The site on this PqqD family protein from Betaproteobacteria mixes two kinds of chemistry. Its strands offer backbone groups that need precisely placed hydrogen-bond partners, while hydrophobic side chains lie among charged ones on both strands and helices. A binder has to cover the greasy surface without stranding the polar groups beside it.

The target sequence is: MKVSIPDSVLSTELHDEGVLLNLETGEYFGLDGVGMEMWKLLRANGDVGAARAALLEQYDVAEDVLAKDLDELIAKLAERKLLVVADE

The starting minibinder, 92 residues long, is: NKKKKEKKKRKYIALILTPDGKVIEEEVEEEEGSIARNFNGFGNYEDKKDPKLRKKIKKYKKLLLNQAKEKGKDEYIEKVDKNFEIVLDYLQ

The two are predicted to dock like this:
């Protein structure tokens, strides 16, 4: 599964959290430190499978827990037009 | 060398700026077993009167407005500025 980040989306982080802003909608979306790591990996690498593998290497967590949280974040971001899921 | 994630369930206050320009406070409870937190708006704080919260929001405003200017998104700057000031005024 592949994702992409629209040009209208800005992001910034302070310490271990961050904020996403969609300039077209004006809506803000907050992420904690783990969520920001997920976001940065998705932004740098649109391949969700690769992002999940990198996160599993970083965090001491069961694979099914991480996959669920990552999929849920992607769904919420897509709902708010903060990322686009590519059709396969 | 894997990072450990705190798994303790916590409650947070989220500040949500609605499309009609109002601030709503919602109590957000983390899902048990989740490793990532996310919020509509400006969440993930325990005390809205902590002056560090207002300082953080001002820093986010500055950083996002600078990015908008650098990307040639000047048409959105007034909207972003106004929306942040609404939240900052709410926090006093």
């Amino acid at each position: 599964m592949k994702v992409s980040i629209p040009d209208s989306v800005l992001s910034t982080e302070l310490h271990d959290e961050g904020v996403l802003l969609n300039l077209e909608t004006g809506e803000y979306f907050g992420l904690d430190g783990v969520g920001m790591e997920m976001w940065k990996l998705l932004r740098a690498n649109g391949d969700v499978g690769a992002a999940r593998a990198a996160l599993l290497e970083q965090y001491d967590v069961a694979e099914d827990v991480l996959a669920k949280d990552l999929d849920e974040l992607i769904a919420k971001l897509a709902e708010r037009k903060l990322l686009v899921v590519a059709d396969e | 060398n894997k990072k450990k994630k705190e798994k303790k369930k916590r409650k947070y206050i989220a500040l949500i700026l609605t499309p009609d320009g109002k601030v709503i406070e919602e109590e957000v409870e983390e899902e048990e077993g989740s490793i990532a937190r996310n919020f509509n708006g400006f969440g993930n704080y325990e005390d809205k009167k902590d002056p560090k919260l207002r300082k953080k929001i001002k820093k986010y405003k500055k950083l996002l407005l600078n990015q908008a200017k650098e990307k040639g998104k000047d048409e959105y700057i007034e909207k972003v500025d106004k929306n942040f000031e609404i939240v900052l005024d709410y926090l006093q």

All structures and binding effects here are computed, and none has been tested by experiment. Every swap is in the binder, and each trial is compared with the template, meaning the best design so far. Initially, a loop around binder residues 35–42 runs along target Y28–D32, and the binder's first helix covers target L10–V19.

## Trial 1: positions 10, 38, 40 and 56

R10I+N38I+N40V+K56Q ranks about level with the template, which stays. Binder I38 keeps the packing on target F29 and adds L31, but cannot hydrogen-bond to target K76 as asparagine does. V40 gives up the bond to target R80, Q56 loses the salt bridge to target E17, and position 10 has no steady contact either way. These polar links seem dispensable, or else the new packing offsets them.

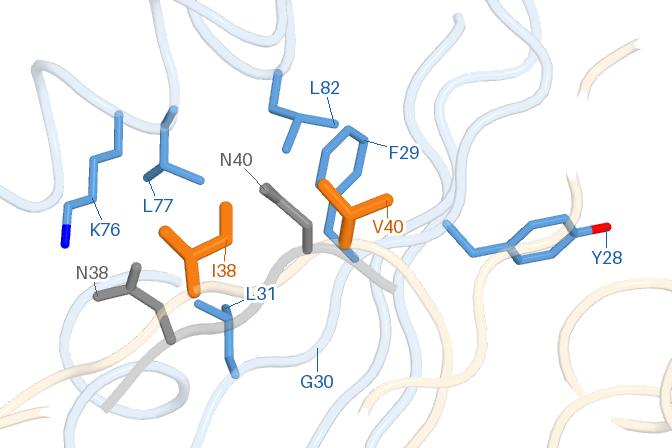
N38I and N40V near target F29, L31 and K76, with old side chains gray, new ones orange and target residues blue. Only one of the repeated predictions is pictured each time, with dashes for its possible hydrogen bonds; some don't hold up in repeat predictions, and the text doesn't count them.

## Trial 2: positions 60 and 73

Y60N+K73Y leaves the ranking essentially unchanged and is not kept. Binder Y60 spreads across target T12, L14, V19 and their neighbors and bonds to E17, whereas the small asparagine only hydrogen-bonds to T12. Binder Y73 stays on target L23 and adds a bond to the D7 backbone, which may compensate.

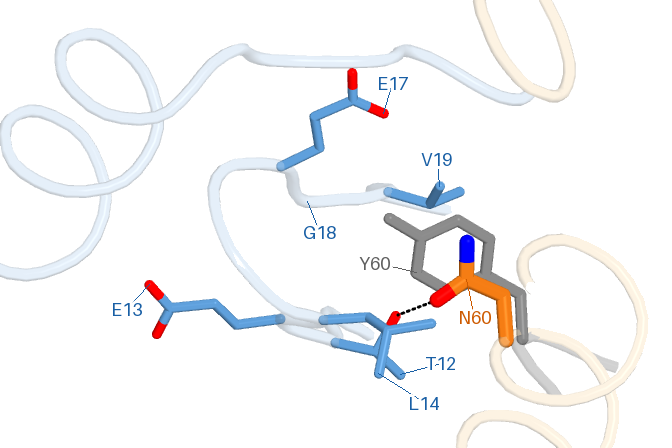
Y60N beside target T12, L14, E17 and V19.

## Trial 3: positions 17, 56, 60 and 64

L17M+K56M+Y60F+L64R ranks far worse, and no reliable complex emerges. The swaps remove the charge and hydroxyl that engage target E17, and put arginine where binder L64 lies against target L10–T12. Binder L17 only grazes the target. Since earlier trials tolerate losing each E17 bond separately, a partly buried charge at 64 is a reasonable suspect.

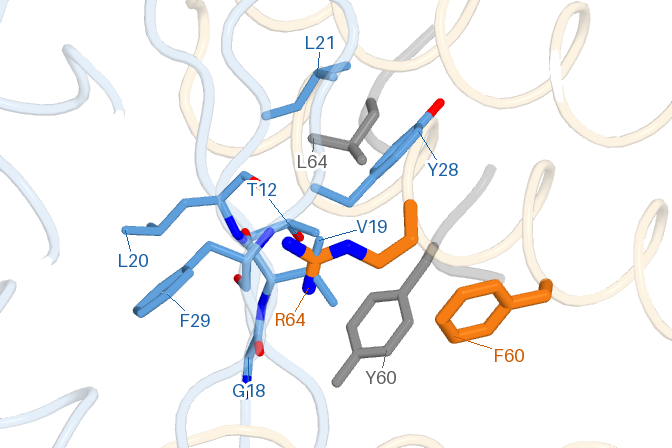
Y60F and L64R overlaid on the template's pose, near target T12, V19, L21 and Y28.

## Trial 4: positions 41 and 71

With G41Y+K71P the design ranks worse and its placement becomes uncertain. In the template, binder G41 makes backbone bonds with target Y28 and G30, and binder K71 rests on target L10. A tyrosine ring could crowd that close pairing, or proline could distort the first helix.

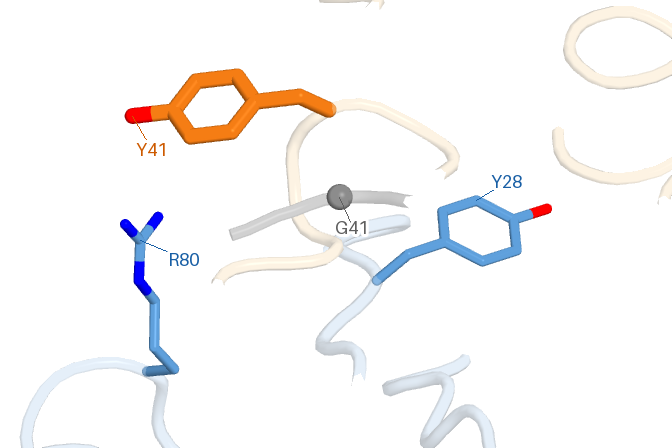
G41Y near target Y28 and R80.

## Trial 5: positions 2, 41, 68 and 71

K2R+G41D+A68L+K71R has no appreciable effect on rank, so the template stands. Binder R2 lets go of target L56–D60, and D41 trades glycine's backbone bonds for packing on target Y28. Meanwhile, binder L68 reaches target L10 and L23, and R71 stays on L10. Glycine is evidently not obligatory at 41, at least in this company.

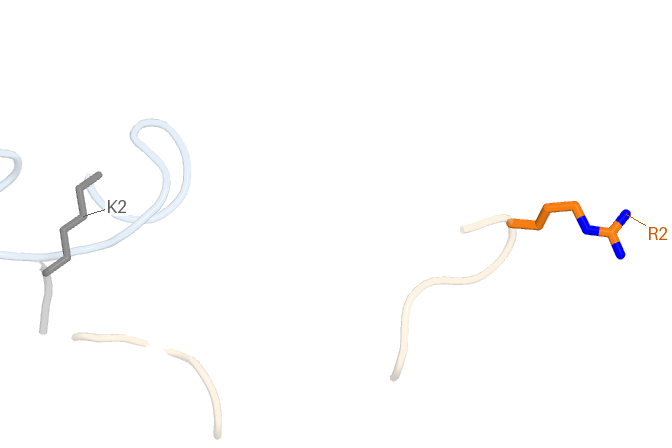
K2R with the old binder overlaid on the new pose, where no target residue is near enough to draw.

## Trial 6: positions 5 and 42

K5R+F42N is predicted to impair binding severely, and the model finds no convincing pose. Binder K5 has no steady contact, and arginine preserves its charge. The likelier cause is the loss of binder F42, whose ring lies against target V19 and Y28, a nonpolar surface that asparagine would cover poorly.

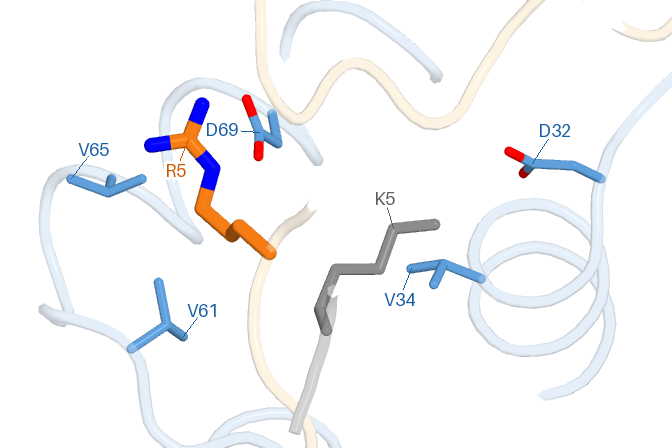
K5R near target D32, V34, V61 and D69.

## Trial 7: positions 35, 36, 39 and 67

I35Y+A36G+F39Y+Q67Y ranks far worse, with no dependable docking. Binder I35 and A36 normally fit against target V34 and M38 while their backbone bonds to D69. Enlarging one and stripping the other may spoil that fit. However, binder F39 on target G30 and binder Q67, bonded to the target S11 backbone, change too, so blame cannot be assigned.

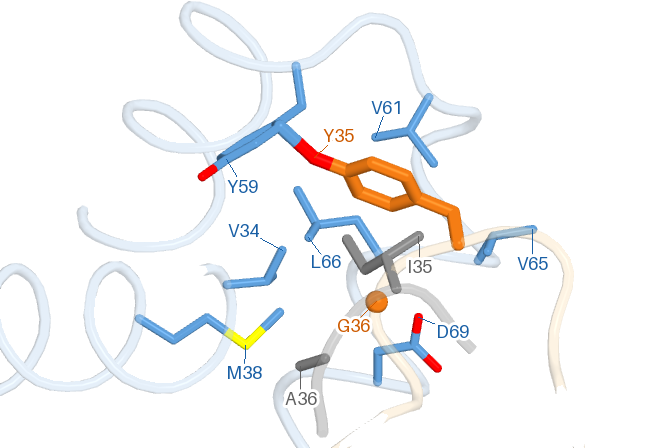
I35Y and A36G by target V34, M38, V61, L66 and D69.

## Trial 8: positions 40, 42, 56 and 71

For N40M+F42N+K56Y+K71V, the ranking is far worse and the complex is poorly defined. The side chains that bond to target R80 and E17 go, as does the lysine on target L10. Those three positions have each tolerated a swap before, so suspicion falls again on F42N, though it is never tested alone.

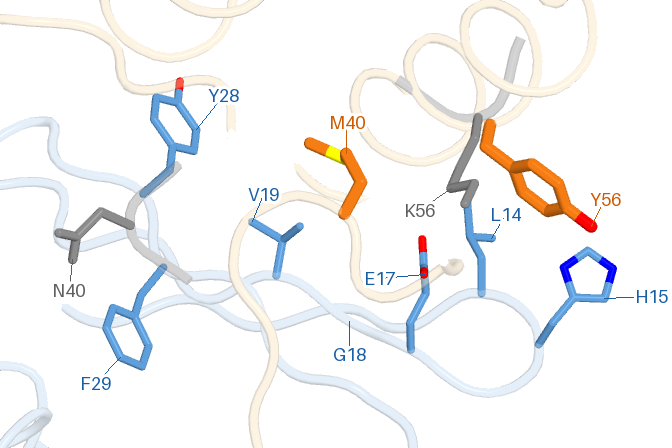
N40M and K56Y overlaid on the template's pose, near target L14, E17, Y28 and F29.

## Trial 9: positions 36, 39, 63 and 67

A36S+F39Y+L63I+Q67Y also ranks far worse and yields no trustworthy pose. Serine brings a hydroxyl to the nonpolar contact with target V34 and M38, and isoleucine reshapes the contact with target T12. F39Y and Q67Y recur from trial 7, hinting that at least one tyrosine fits badly, although both trials also alter binder A36.

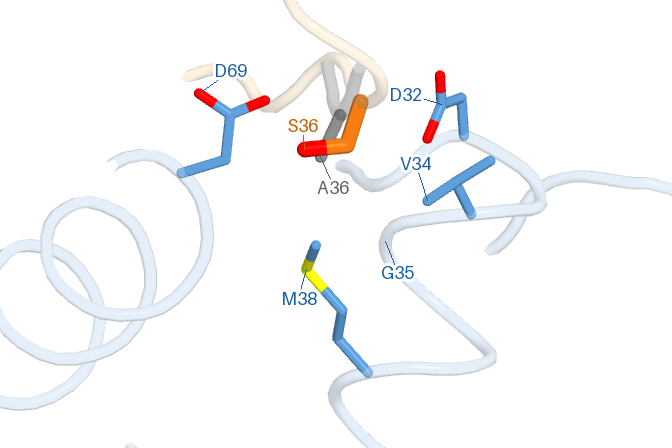
A36S near target V34, G35, M38 and D69.

## Trial 10: positions 44 and 48

N44F+K48I ranks better and becomes the template. Binder N44 only brushes target E17, and neither new side chain touches the target steadily. Elsewhere, binder N40 gains packing on target R80 and binder L63 on target L14, while binder K2 loses some of its own. The contacts do not really explain the gain, though the hydrophobic pair may stabilize the binder's loop.

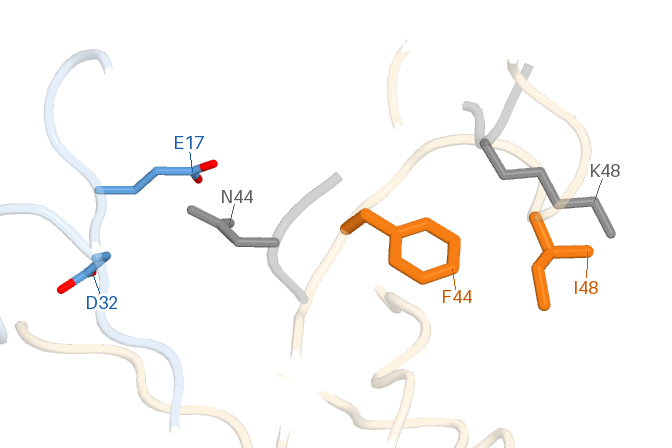
N44F and K48I, with target E17 and D32.

## Trial 11: positions 56, 59, 60 and 84

K56R+K59F+Y60F+F84D ranks worse than the new template. Much is preserved: binder R56 still pairs with target E17, F59 stays on target L14, and F60 covers target T12 and V19. Binder D84 adds a hydrogen bond to target Y28, but may replace the phenylalanine's packing poorly. The packing gained in trial 10 also disappears, as does binder K71's bond to the target D7 backbone.

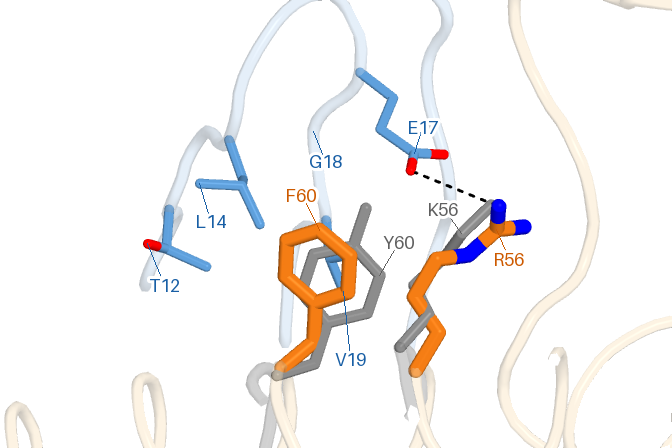
Y60F and K56R beside target T12, L14, E17 and V19.

## Trial 12: positions 17, 36, 60 and 64

L17Y+A36L+Y60G+L64K is predicted to impair binding heavily, leaving no credible pose. Leucine may be too large for alanine's place by target V34 and M38, and glycine removes the cover over target L14 and V19 while probably weakening the helix. Binder L64 sits among target L10, T12, L21 and Y28, so lysine raises the same buried-charge concern as arginine does in trial 3.

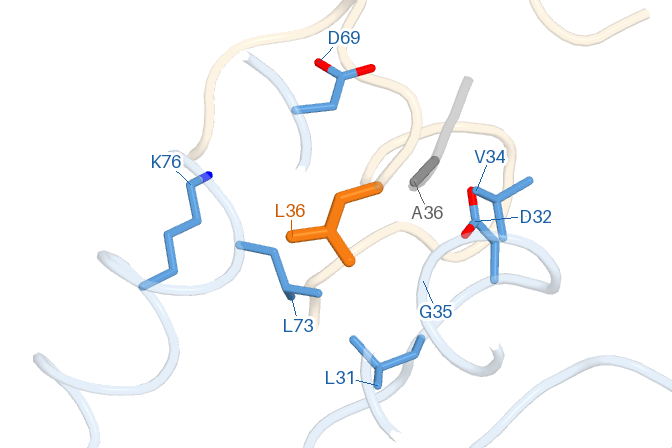
A36L near target L31, V34, D69 and L73.

## Trial 13: positions 42 and 73

F42L+K73R ranks worse, conservative as both swaps look. Binder L42 still touches target Y28 and adds V19. Binder R73 keeps the lysine's salt bridge to target D7 but loses its packing on L23. Either that loss or the missing aromatic ring at 42 could be responsible.

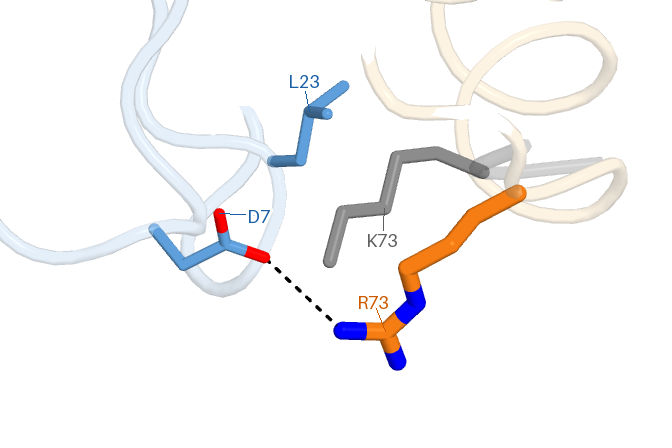
K73R beside target D7 and L23.

## Trial 14: positions 39 and 71

F39Q+K71Y ranks far worse. Binder Q39 retains the backbone bond to target G30 but no longer packs on it. Binder Y71 leans on target D7, giving up lysine's bond to that residue's backbone and its contact with target L10. Neighboring binder K73 also loses target D7 and L23, suggesting that this whole edge of the interface loosens.

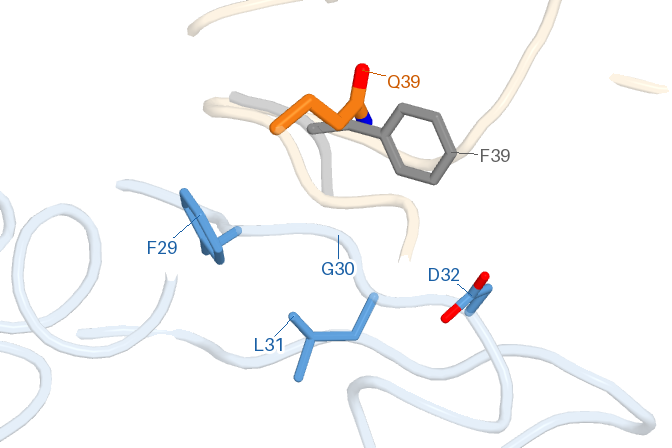
F39Q beside target F29, G30, L31 and D32.

## Trial 15: positions 5, 35, 64 and 83

K5F+I35L+L64Q+N83D ranks better and becomes the template, with a shifted pose. Binder F5, replacing a lysine with no steady contact, settles among target V34, M38, Y59, V61, L66 and D69, largely the site that binder I35 held. Binder L35 moves to another pocket, formed by target F29, L31, K76, L77, R80 and L82. The loop changes register, so binder A36 now pairs with the target G30 backbone and binder N38 with that of Y28.

Binder Q64 exchanges leucine's broad packing for hydrogen bonds to target T12 and the V19 backbone, burying no charge. Binder D83 bonds to target Y28, which the asparagine scarcely reaches. Filling both hydrophobic pockets is an attractive explanation, but no swap can be credited alone.

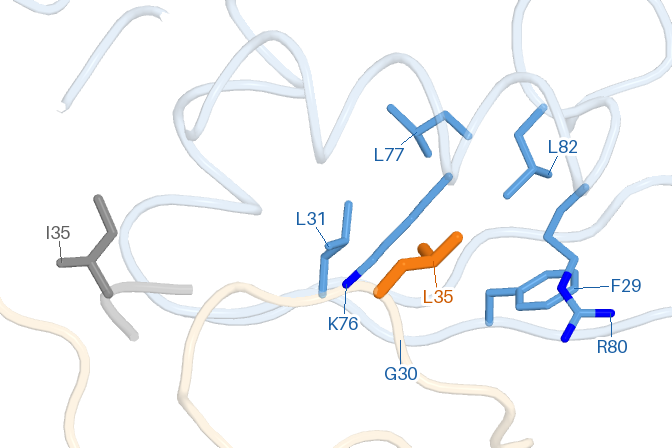
I35L with the old binder overlaid on the new pose, among target F29, L31, K76, L77, R80 and L82.

## Trial 16: positions 35, 42, 76 and 84

L35F+F42K+Y76I+F84K ranks far worse, and the binder has no well-defined placement. Phenylalanine may overfill the pocket around binder L35. Lysines replace binder F42, now against target E17 and G30–D32, and binder F84, against target Y28, while Y76I shrinks the side chain on target L23. Losing three aromatic rings together plausibly costs too much packing.

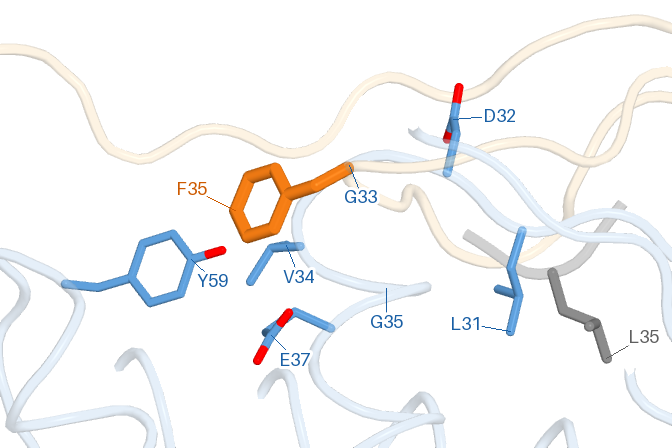
L35F overlaid on the template's pose, near target L31, D32, V34 and Y59.

## What the target wants

The best design comes from trial 15 and carries N44F+K48I together with K5F+I35L+L64Q+N83D. It ranks far better than the start, and its modeled interface is confident.

Its sequence is: NKKKFEKKKRKYIALILTPDGKVIEEEVEEEEGSLARNFNGFGFYEDIKDPKLRKKIKKYKKLQLNQAKEKGKDEYIEKVDKDFEIVLDYLQ

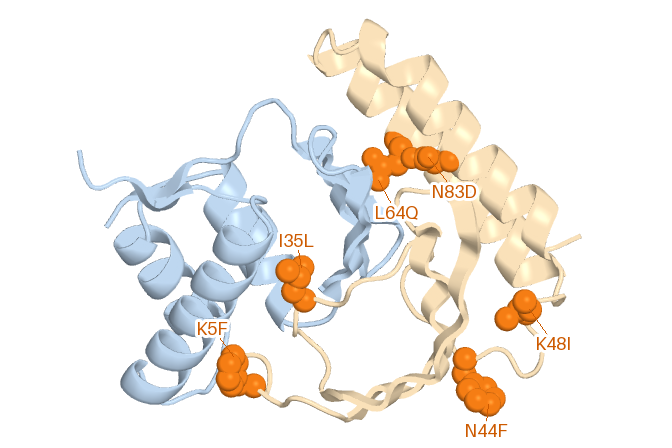
The final complex, with the target pale blue, the binder pale orange and side chains that differ from the start as orange spheres.

The predictions favor a hydrophobic anchor in each of two pockets: an aromatic at binder position 5 against target V34, M38 and V61, and a leucine at 35 against target F29, L31 and L77. The loop that follows should pair its backbone with target Y28 and G30, keeping phenylalanines at binder 39 and 42. The hydrophobic pair at 44 and 48 appears to help indirectly.

Along the first helix, the models favor an uncharged residue at binder 64, with glutamine able to bond to target T12 and V19. Binder lysines at 71 and 73 suit target D7, L10 and L23, and target Y28 is well served by binder F84 beside a hydrogen-bond acceptor at 83. The links from binder 56 and 60 to target E17 look more negotiable.

The swaps to avoid, with the caveat that each comes bundled with others, are a positive charge at binder 64, polar replacements for F39, F42 or F84, tyrosine at 67, aromatic bulk at 35 and changes to the small A36.